Substitutions in a minibinder designed against a Nocardia DUF397 protein

The target was a DUF397 domain-containing protein from Nocardia.

Target sequence: MSRTSAATSAPTSWIKSSHSNASQSCVEIRFGDGVVLIRDSKYLRDPANDSAAQPFISIPTDDWPAFLDAAIRFDSRPGLPAIEHHASGEVSLRAADGTTLTYTAAEWTAFVSGVRAGEFAA

Starting minibinder sequence: PPPTLPEMYARAMRYLKENQQARARVAREMQQNRRNGQGQNRQQRQRQLQEQQRQLFIYRQLILTRLRELEREMRREARRA

This is the structural model for those sequences.
Amino acid sequence: MSRTSAATSAPTSWIKSSHSNASQSCVEIRFGDGVVLIRDSKYLRDPANDSAAQPFISIPTDDWPAFLDAAIRFDSRPGLPAIEHHASGEVSLRAADGTTLTYTAAEWTAFVSGVRAGEFAA
Amino acid sequence: PPPTLPEMYARAMRYLKENQQARARVAREMQQNRRNGQGQNRQQRQRQLQEQQRQLFIYRQLILTRLRELEREMRREARRA
Repeated sequence: MSRTSAATSAPTSWIKSSHSNASQSCVEIRFGDGVVLIRDSKYLRDPANDSAAQPFISIPTDDWPAFLDAAIRFDSRPGLPAIEHHASGEVSLRAADGTTLTYTAAEWTAFVSGVRAGEFAA
Repeated sequence: PPPTLPEMYARAMRYLKENQQARARVAREMQQNRRNGQGQNRQQRQRQLQEQQRQLFIYRQLILTRLRELEREMRREARRA
């Protein structure tokens, strides 16, 4: 009998919102190993960038619902990556270690639309 | 402490006002760019400004969605009172 608790669900591949255009850059999410990873697909559009060096932000799985809620509410939570909204419409995620991912309004809006639709529940 | 519904609404309204101001600035820069003459650099700058304008429109819709959510919640609270 296989362990049902071992099948607790996080996919091992990078996913993105169904509201993102397939040919456009986007917020990408990966579940696994007790964390949720966030990256920016724009990084690899520069051919000088090495995928092995791609920056990402890690959020403990237990904190993921609070991060999603902050994203919907235009808010930041202490102890989680800061969500900084800029006058340009760009949104920056800043981790405590200084890692920063910056998204256009279109990329961020597609992500938030996916959150509202329940697409990123762990 | 977590913000109240009125505080969240005021924050979303501030973002909307800042968005309106940013859209007005971009429109003004586009007009000034049309007056600066001809050339590849002018056309590239015009495309960059148009892209900024598109992004600001998309962001406006996100803010408006948040405001509509808050208005619904405020109506629910008023009915419970």

All structures and effects on binding described here were computed predictions, not measurements.

Round 1. The starting binder received Y15V and L56A. Tyr15, in its first helix, had rested against target Phe74 and His85, and Leu56, in its second, against target Ser88. Predicted affinity was greatly reduced, and the starting design remained the parent sequence. The variant could not be placed reliably on the target. Both substitutions probably removed useful packing, although their effects were not separated.

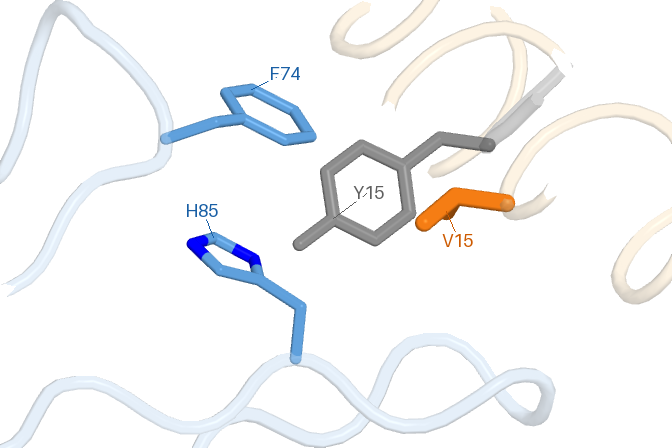
The Y15V site near target Phe74 and His85, with the old side chain gray, the new one orange and target residues blue. In every panel, a dashed line is a polar contact in that particular model; the discussion ignores those that don't recur across predictions.

Round 2. R66G and L70G altered the second helix. Arg66 had lain against target Phe74 and the like-charged Arg73, whereas Leu70 had no persistent contact. The complex was predicted to form more readily, and the variant became the parent sequence. Gly66 only grazed target Phe74 and Arg116, while binder Pro3 gained packing on target Arg73 and Asp75. Binder Tyr59 lost target Phe74, and binder Glu69 lost its salt bridge to target Arg116. Relief of charge repulsion may have contributed, but neither substitution was tested alone.

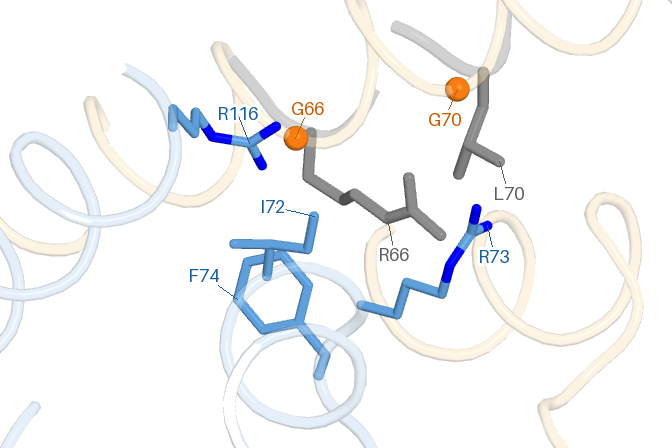
R66G and L70G, shown with target Ile72, Arg73, Phe74 and Arg116.

Round 3. Q55W and Y59D were introduced in the second helix. Gln55 had hydrogen-bonded to the backbone of target Ala105 and Ala106. Tyr59 had hydrogen-bonded to target His85 and packed against it, Gly89 and Ala105. The variant was expected to associate far less readily and was discarded. No dependable binding mode emerged, plausibly because both hydrogen-bonding groups were replaced and a carboxylate entered a closely packed site.

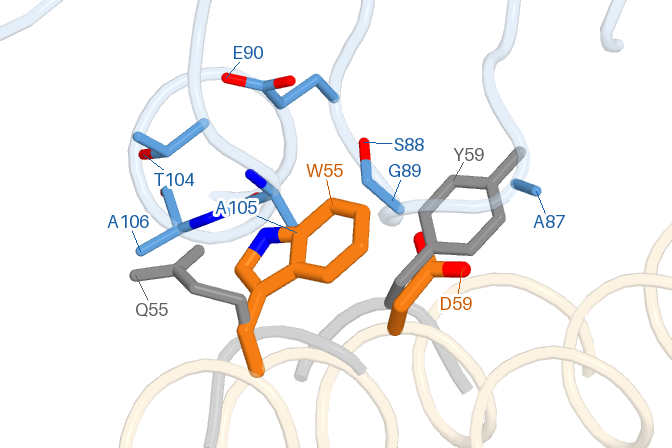
Q55W and Y59D overlaid on the parent pose, near target Gly89, Ala105 and Ala106.

Round 4. L56A alone shortened the side chain that had touched target Ser88. Computed affinity fell sharply, and the parent sequence was kept. The variant had no well-defined position on the target. Leucine's packing against this target loop apparently mattered greatly, and its removal might have sufficed to explain round 1.

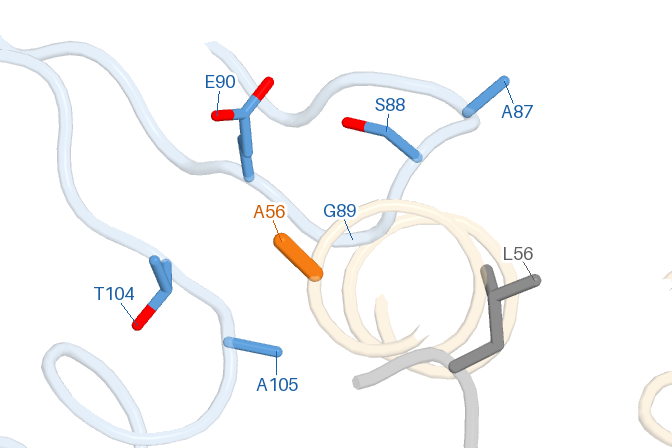
L56A superimposed on the parent pose, beside target Ala87, Ser88 and Gly89.

Round 5. P3A was combined with E69K. Pro3, in the binder's N-terminal loop, had contacted target Arg73 and Asp75, and Glu69, in the second helix, had touched target Arg116. The complex was predicted to form much less readily, and neither substitution was retained. No reliable arrangement was obtained. Lysine may have repelled Arg116, or losing proline may have loosened the loop.

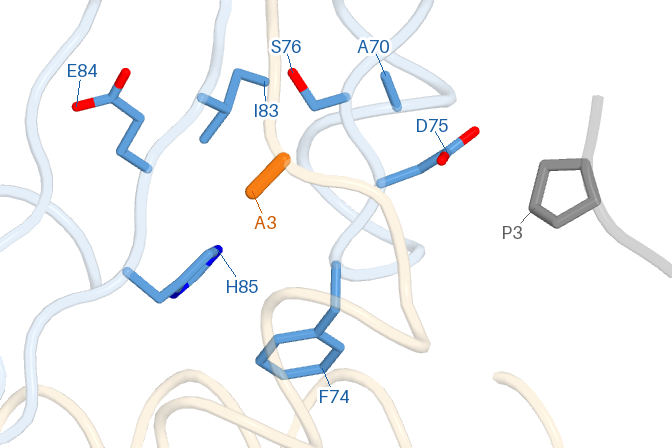
P3A laid onto the parent pose, with target Phe74, Asp75 and Ser76.

Round 6. A12L enlarged a first-helix residue that had made no lasting target contact. The variant was predicted to associate more readily and became the parent sequence. Leu12 packed against target Phe74, binder Tyr59 regained that ring, and binder Pro2 reached target Arg77. Binder Pro3 and Arg11 lost packing on target Arg73 and Asp75, respectively. Fuller nonpolar coverage of Phe74 was the likely benefit.

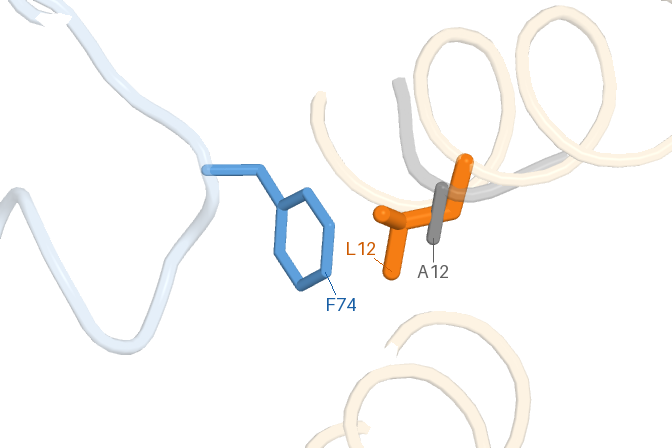
A12L, shown with target Phe74.

Round 7. Q55M, I58W and L62Y were made in the second helix. Gln55 had bonded to the backbone of target Ala105 and Ala106, Ile58 had touched those residues and Thr109, and Leu62 had contacted target Phe74, Thr109 and Val112. Modelled affinity was greatly reduced, leaving the parent sequence unchanged. No credible complex was available to interpret. Methionine could not replace the amide's hydrogen bonds, and the two aromatic side chains may have crowded the target helix.

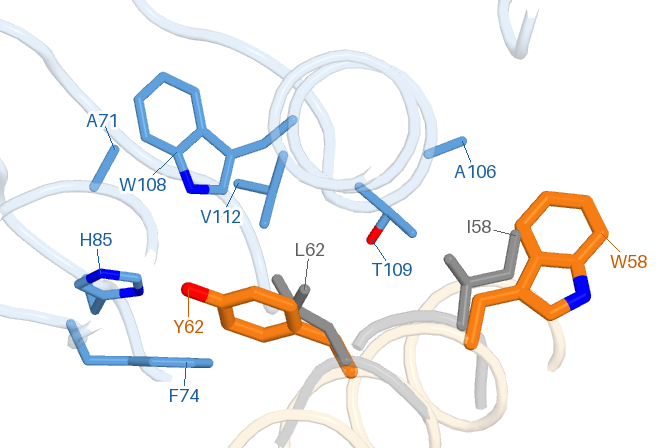
L62Y and I58W overlaid on the parent pose, near target Phe74, Ala106, Thr109 and Val112.

Round 8. The first helix received L5I and R11A. Leu5 had only brushed target Arg73, whereas Arg11 had packed against target Phe74, hydrogen-bonded to its backbone and formed a salt bridge with target Asp75. The complex was expected to form less readily, and the pair was dropped. Neither new residue held a target contact, and binder Pro2 left target Arg77. Loss of the arginine's interactions seemed the likelier cause.

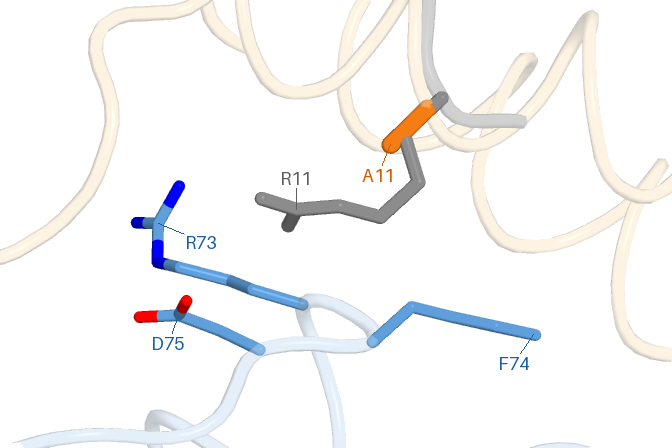
R11A, shown with target Arg73, Phe74 and Asp75.

Round 9. Y15L and L62E changed two neighbours of target Phe74. Tyr15 had also touched target His85, and Leu62 target Thr109 and Val112. The variant was predicted to associate less readily and was not kept. Leu15 retained only Phe74, while Glu62 retained Phe74 and Val112 and formed a salt bridge with target Arg116. Binder Tyr59 lost its hydrogen bond to target His85 and its packing on Phe74 and Ala105. The new ion pair apparently could not offset these losses.

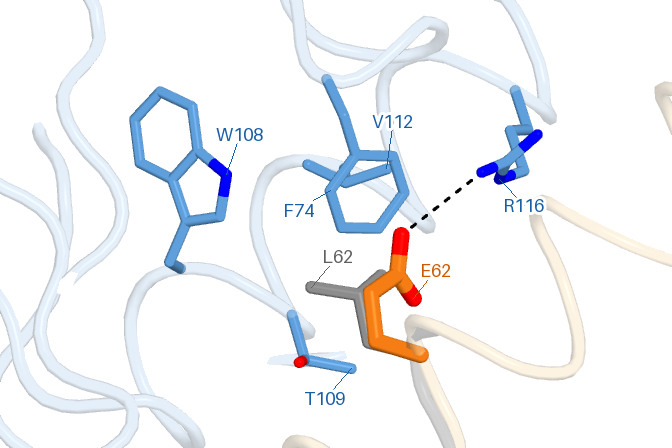
L62E among target Phe74, Thr109, Val112 and Arg116.

Round 10. M8E, L12V and G66R were applied together. In the first helix, Met8 had rested on target Arg73 and Leu12 on Phe74, while Gly66 had scarcely reached target Phe74 and Arg116. Predicted affinity improved, and this became the parent sequence. Glu8 formed a salt bridge with target Arg73, and binder Glu69 recovered its bridge to Arg116. Val12 made only glancing contact, Arg66 again lay against target Arg73 and Phe74, and binder Pro2 and Pro3 lost contacts. Binder Arg11 shifted its packing from target Phe74 to Asp75. Glu8 may have offset the repulsion between binder Arg66 and target Arg73, although no substitution was isolated.

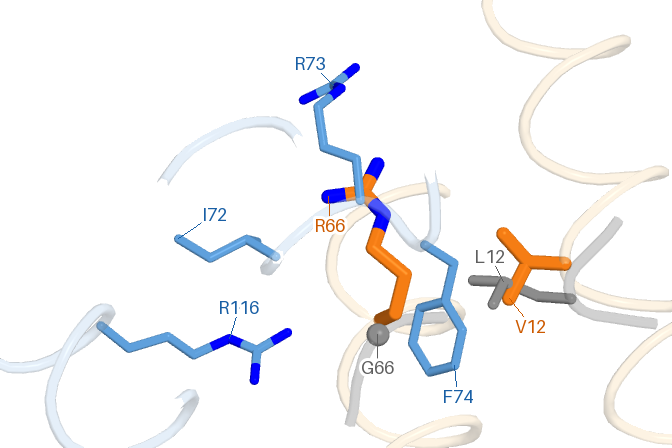
G66R and L12V, shown with target Ile72, Arg73, Phe74 and Arg116.

Round 11. R66E reversed the charge of the binder residue lying against target Arg73 and Phe74. The complex was predicted to form less readily, so Arg66 stayed. Glu66 packed against target Ile72, Arg73 and Phe74 and paired with Arg116, but binder Glu69 lost its own bridge to Arg116. The two glutamates may simply have competed for one partner.

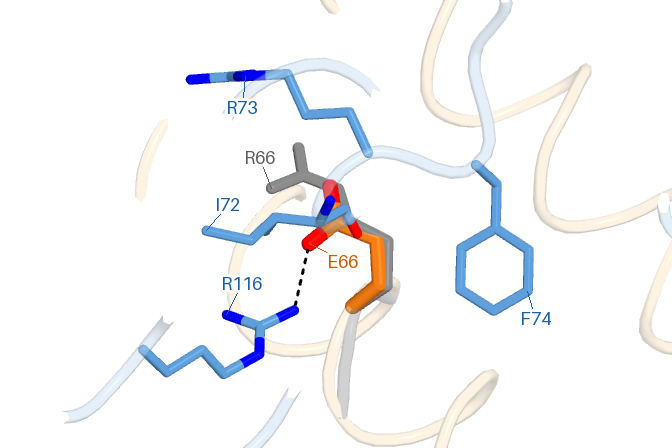
R66E beside target Ile72, Arg73, Phe74 and Arg116.

Round 12. V12W was paired with Q55N. Val12 had skimmed target Arg73 and Phe74, and Gln55 had bonded to the backbone of target Ala105 and Ala106. The variant was expected to associate far less readily and was set aside. Trp12 packed against Arg73 and Phe74 and hydrogen-bonded to the Arg73 backbone, but Asn55 hardly reached target Thr104, Ala105 and Ala106. Binder Thr65 and Arg66 lost packing on target Arg116 and Arg73, respectively. The shorter amide probably could not span the gap, though tryptophan's bulk may also have contributed.

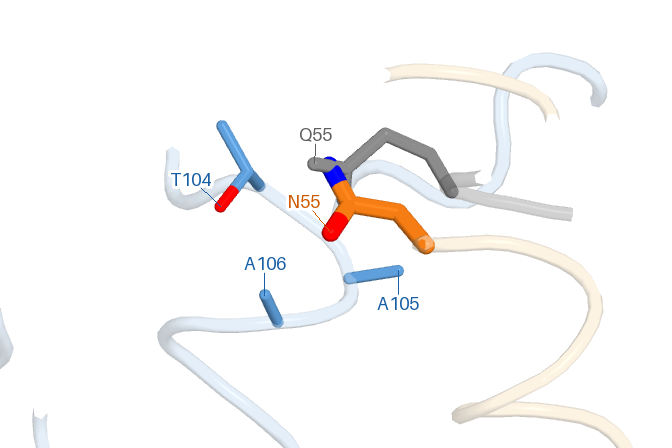
Q55N near target Thr104, Ala105 and Ala106.

Round 13. The binder received R11V and E73R. Arg11 had hydrogen-bonded to the backbone of target Arg73 and Phe74 and touched Asp75. Binder Glu73, in the second helix, had formed a salt bridge with target Arg73. Computed affinity was reduced, and the parent sequence stood. Val11 made no stable contact, and the new arginine lay against target Arg73. Lost hydrogen bonds and added repulsion probably outweighed a new bond from binder Arg66 to the target Arg73 backbone.

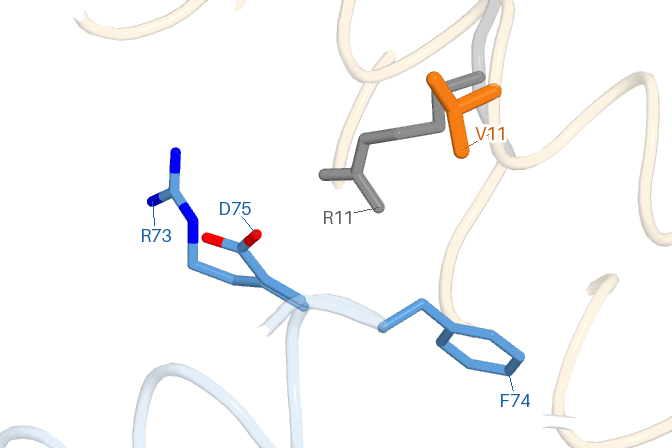
R11V beside target Arg73, Phe74 and Asp75.

Round 14. L56F placed an aromatic ring where leucine had met target Ser88. The complex was predicted to form less readily, and leucine was retained. Phe56 touched both Ser88 and Gly89 of the target, so the contacts did not explain the decline. The flat ring perhaps fitted this loop less well than a branched chain.

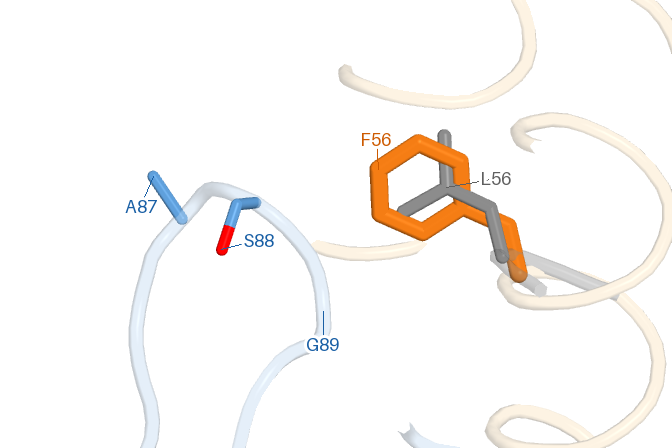
L56F, shown with target Ala87, Ser88 and Gly89.

Round 15. Q55S and L56R replaced the glutamine bonded to target Ala105 and Ala106 and the leucine resting on target Ser88. The variant was expected to associate much less readily and was discarded. Its placement on the target was uncertain. Serine was probably too short for the backbone bonds, and charged arginine a poor substitute for leucine.

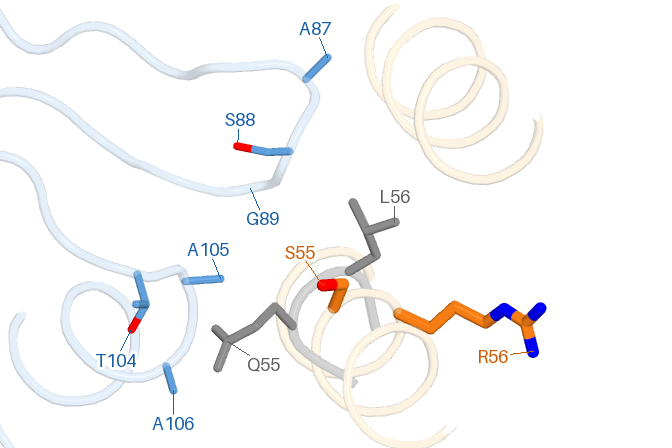
L56R and Q55S superimposed on the parent pose, near target Ser88, Ala105 and Ala106.

Round 16. R11Y, L62M and E73F were combined. Arg11 had engaged the target loop from Arg73 to Asp75, Leu62 had touched target Phe74, Thr109 and Val112, and binder Glu73 had paired with target Arg73. Predicted affinity was reduced, and none was carried forward. Tyr11 bonded to the target Arg73 backbone and packed against Phe74, Met62 additionally reached target Trp108, and Phe73 held no contact. Binder Pro2 and Pro3 gained contacts, while binder Thr65 lost target Arg116. Losing the salt bridge and the bond to the Phe74 backbone may have outweighed the gains.

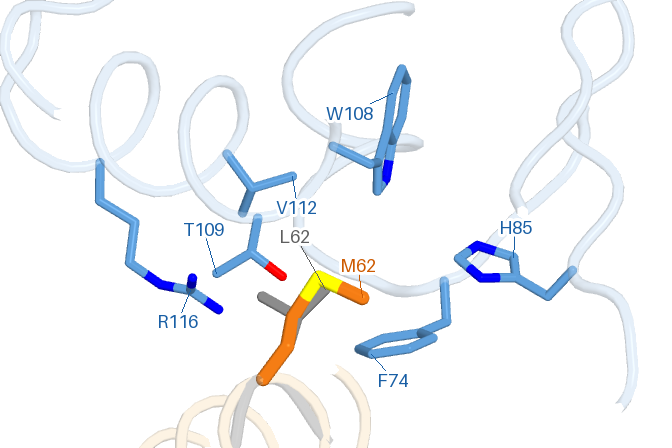
L62M among target Phe74, Trp108, Thr109 and Val112.

Round 17. L56Y, L62G and E73D altered the second helix. Leu56 had touched target Ser88, Leu62 had contacted target Phe74, Thr109 and Val112, and binder Glu73 had bridged to target Arg73. The complex was predicted to form far less readily, and the parent sequence was kept. Tyr56 still met Ser88, but Gly62 only grazed target Phe74 and Arg116, and Asp73 lost the bridge. Binder Glu8 and Arg11 gained packing on target Arg73 and Phe74, respectively. A cavity and a less stable helix at position 62 plausibly added to the cost of the shorter acid.

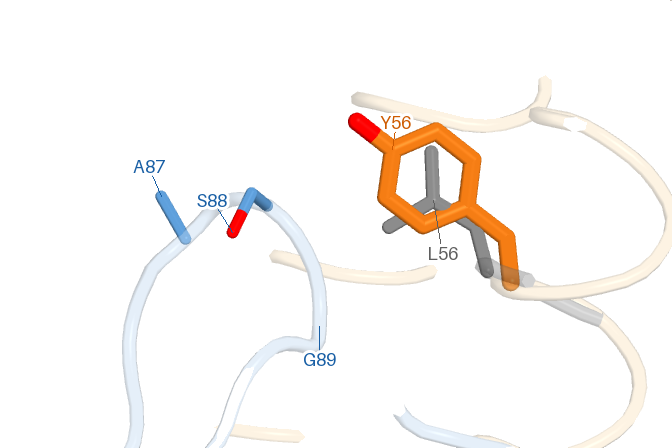
L56Y beside target Ala87, Ser88 and Gly89.

The best design overall came from round 10. It differed from the start by M8E, A12V and L70G, had a confidently modelled interface, and was predicted to bind far better.

Final sequence: PPPTLPEEYARVMRYLKENQQARARVAREMQQNRRNGQGQNRQQRQRQLQEQQRQLFIYRQLILTRLREGEREMRREARRA

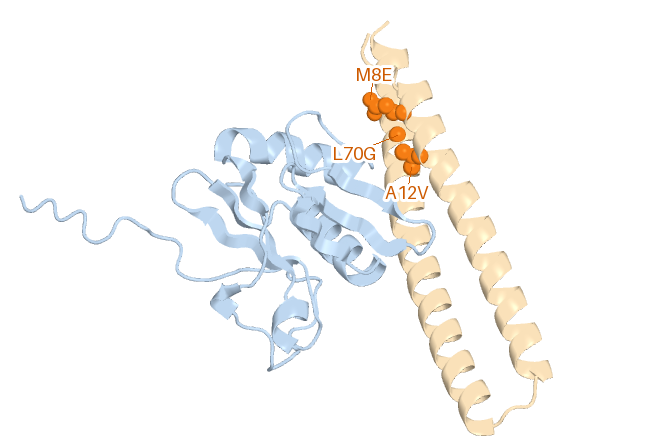
The whole final complex, with the target pale blue, the binder pale orange and side chains differing from the start as orange spheres.

Overall, the predictions favored a binder that surrounded target Phe74 with Tyr15, Tyr59, Leu62 and Ile63, with the tyrosines also meeting target His85 and binder Ile58 resting on the target helix. Leucine at position 12 helped, and valine was accommodated in combination. They also favored glutamine at 55, long enough to reach the backbone of target Ala105 and Ala106, and leucine at 56, where alanine and phenylalanine each fared worse.

The preferred polar arrangement set binder Glu8 and Glu73 against target Arg73, binder Glu69 against target Arg116, and binder Arg11 along the target loop backbone, with arginine preferred to glutamate at 66. Variants that replaced Arg11, Gln55 or Leu62, or made position 69 or 73 basic, were consistently disfavored, although each carried other substitutions too. Added contacts generally did not make up for lost hydrogen bonds or salt bridges in predicted binding.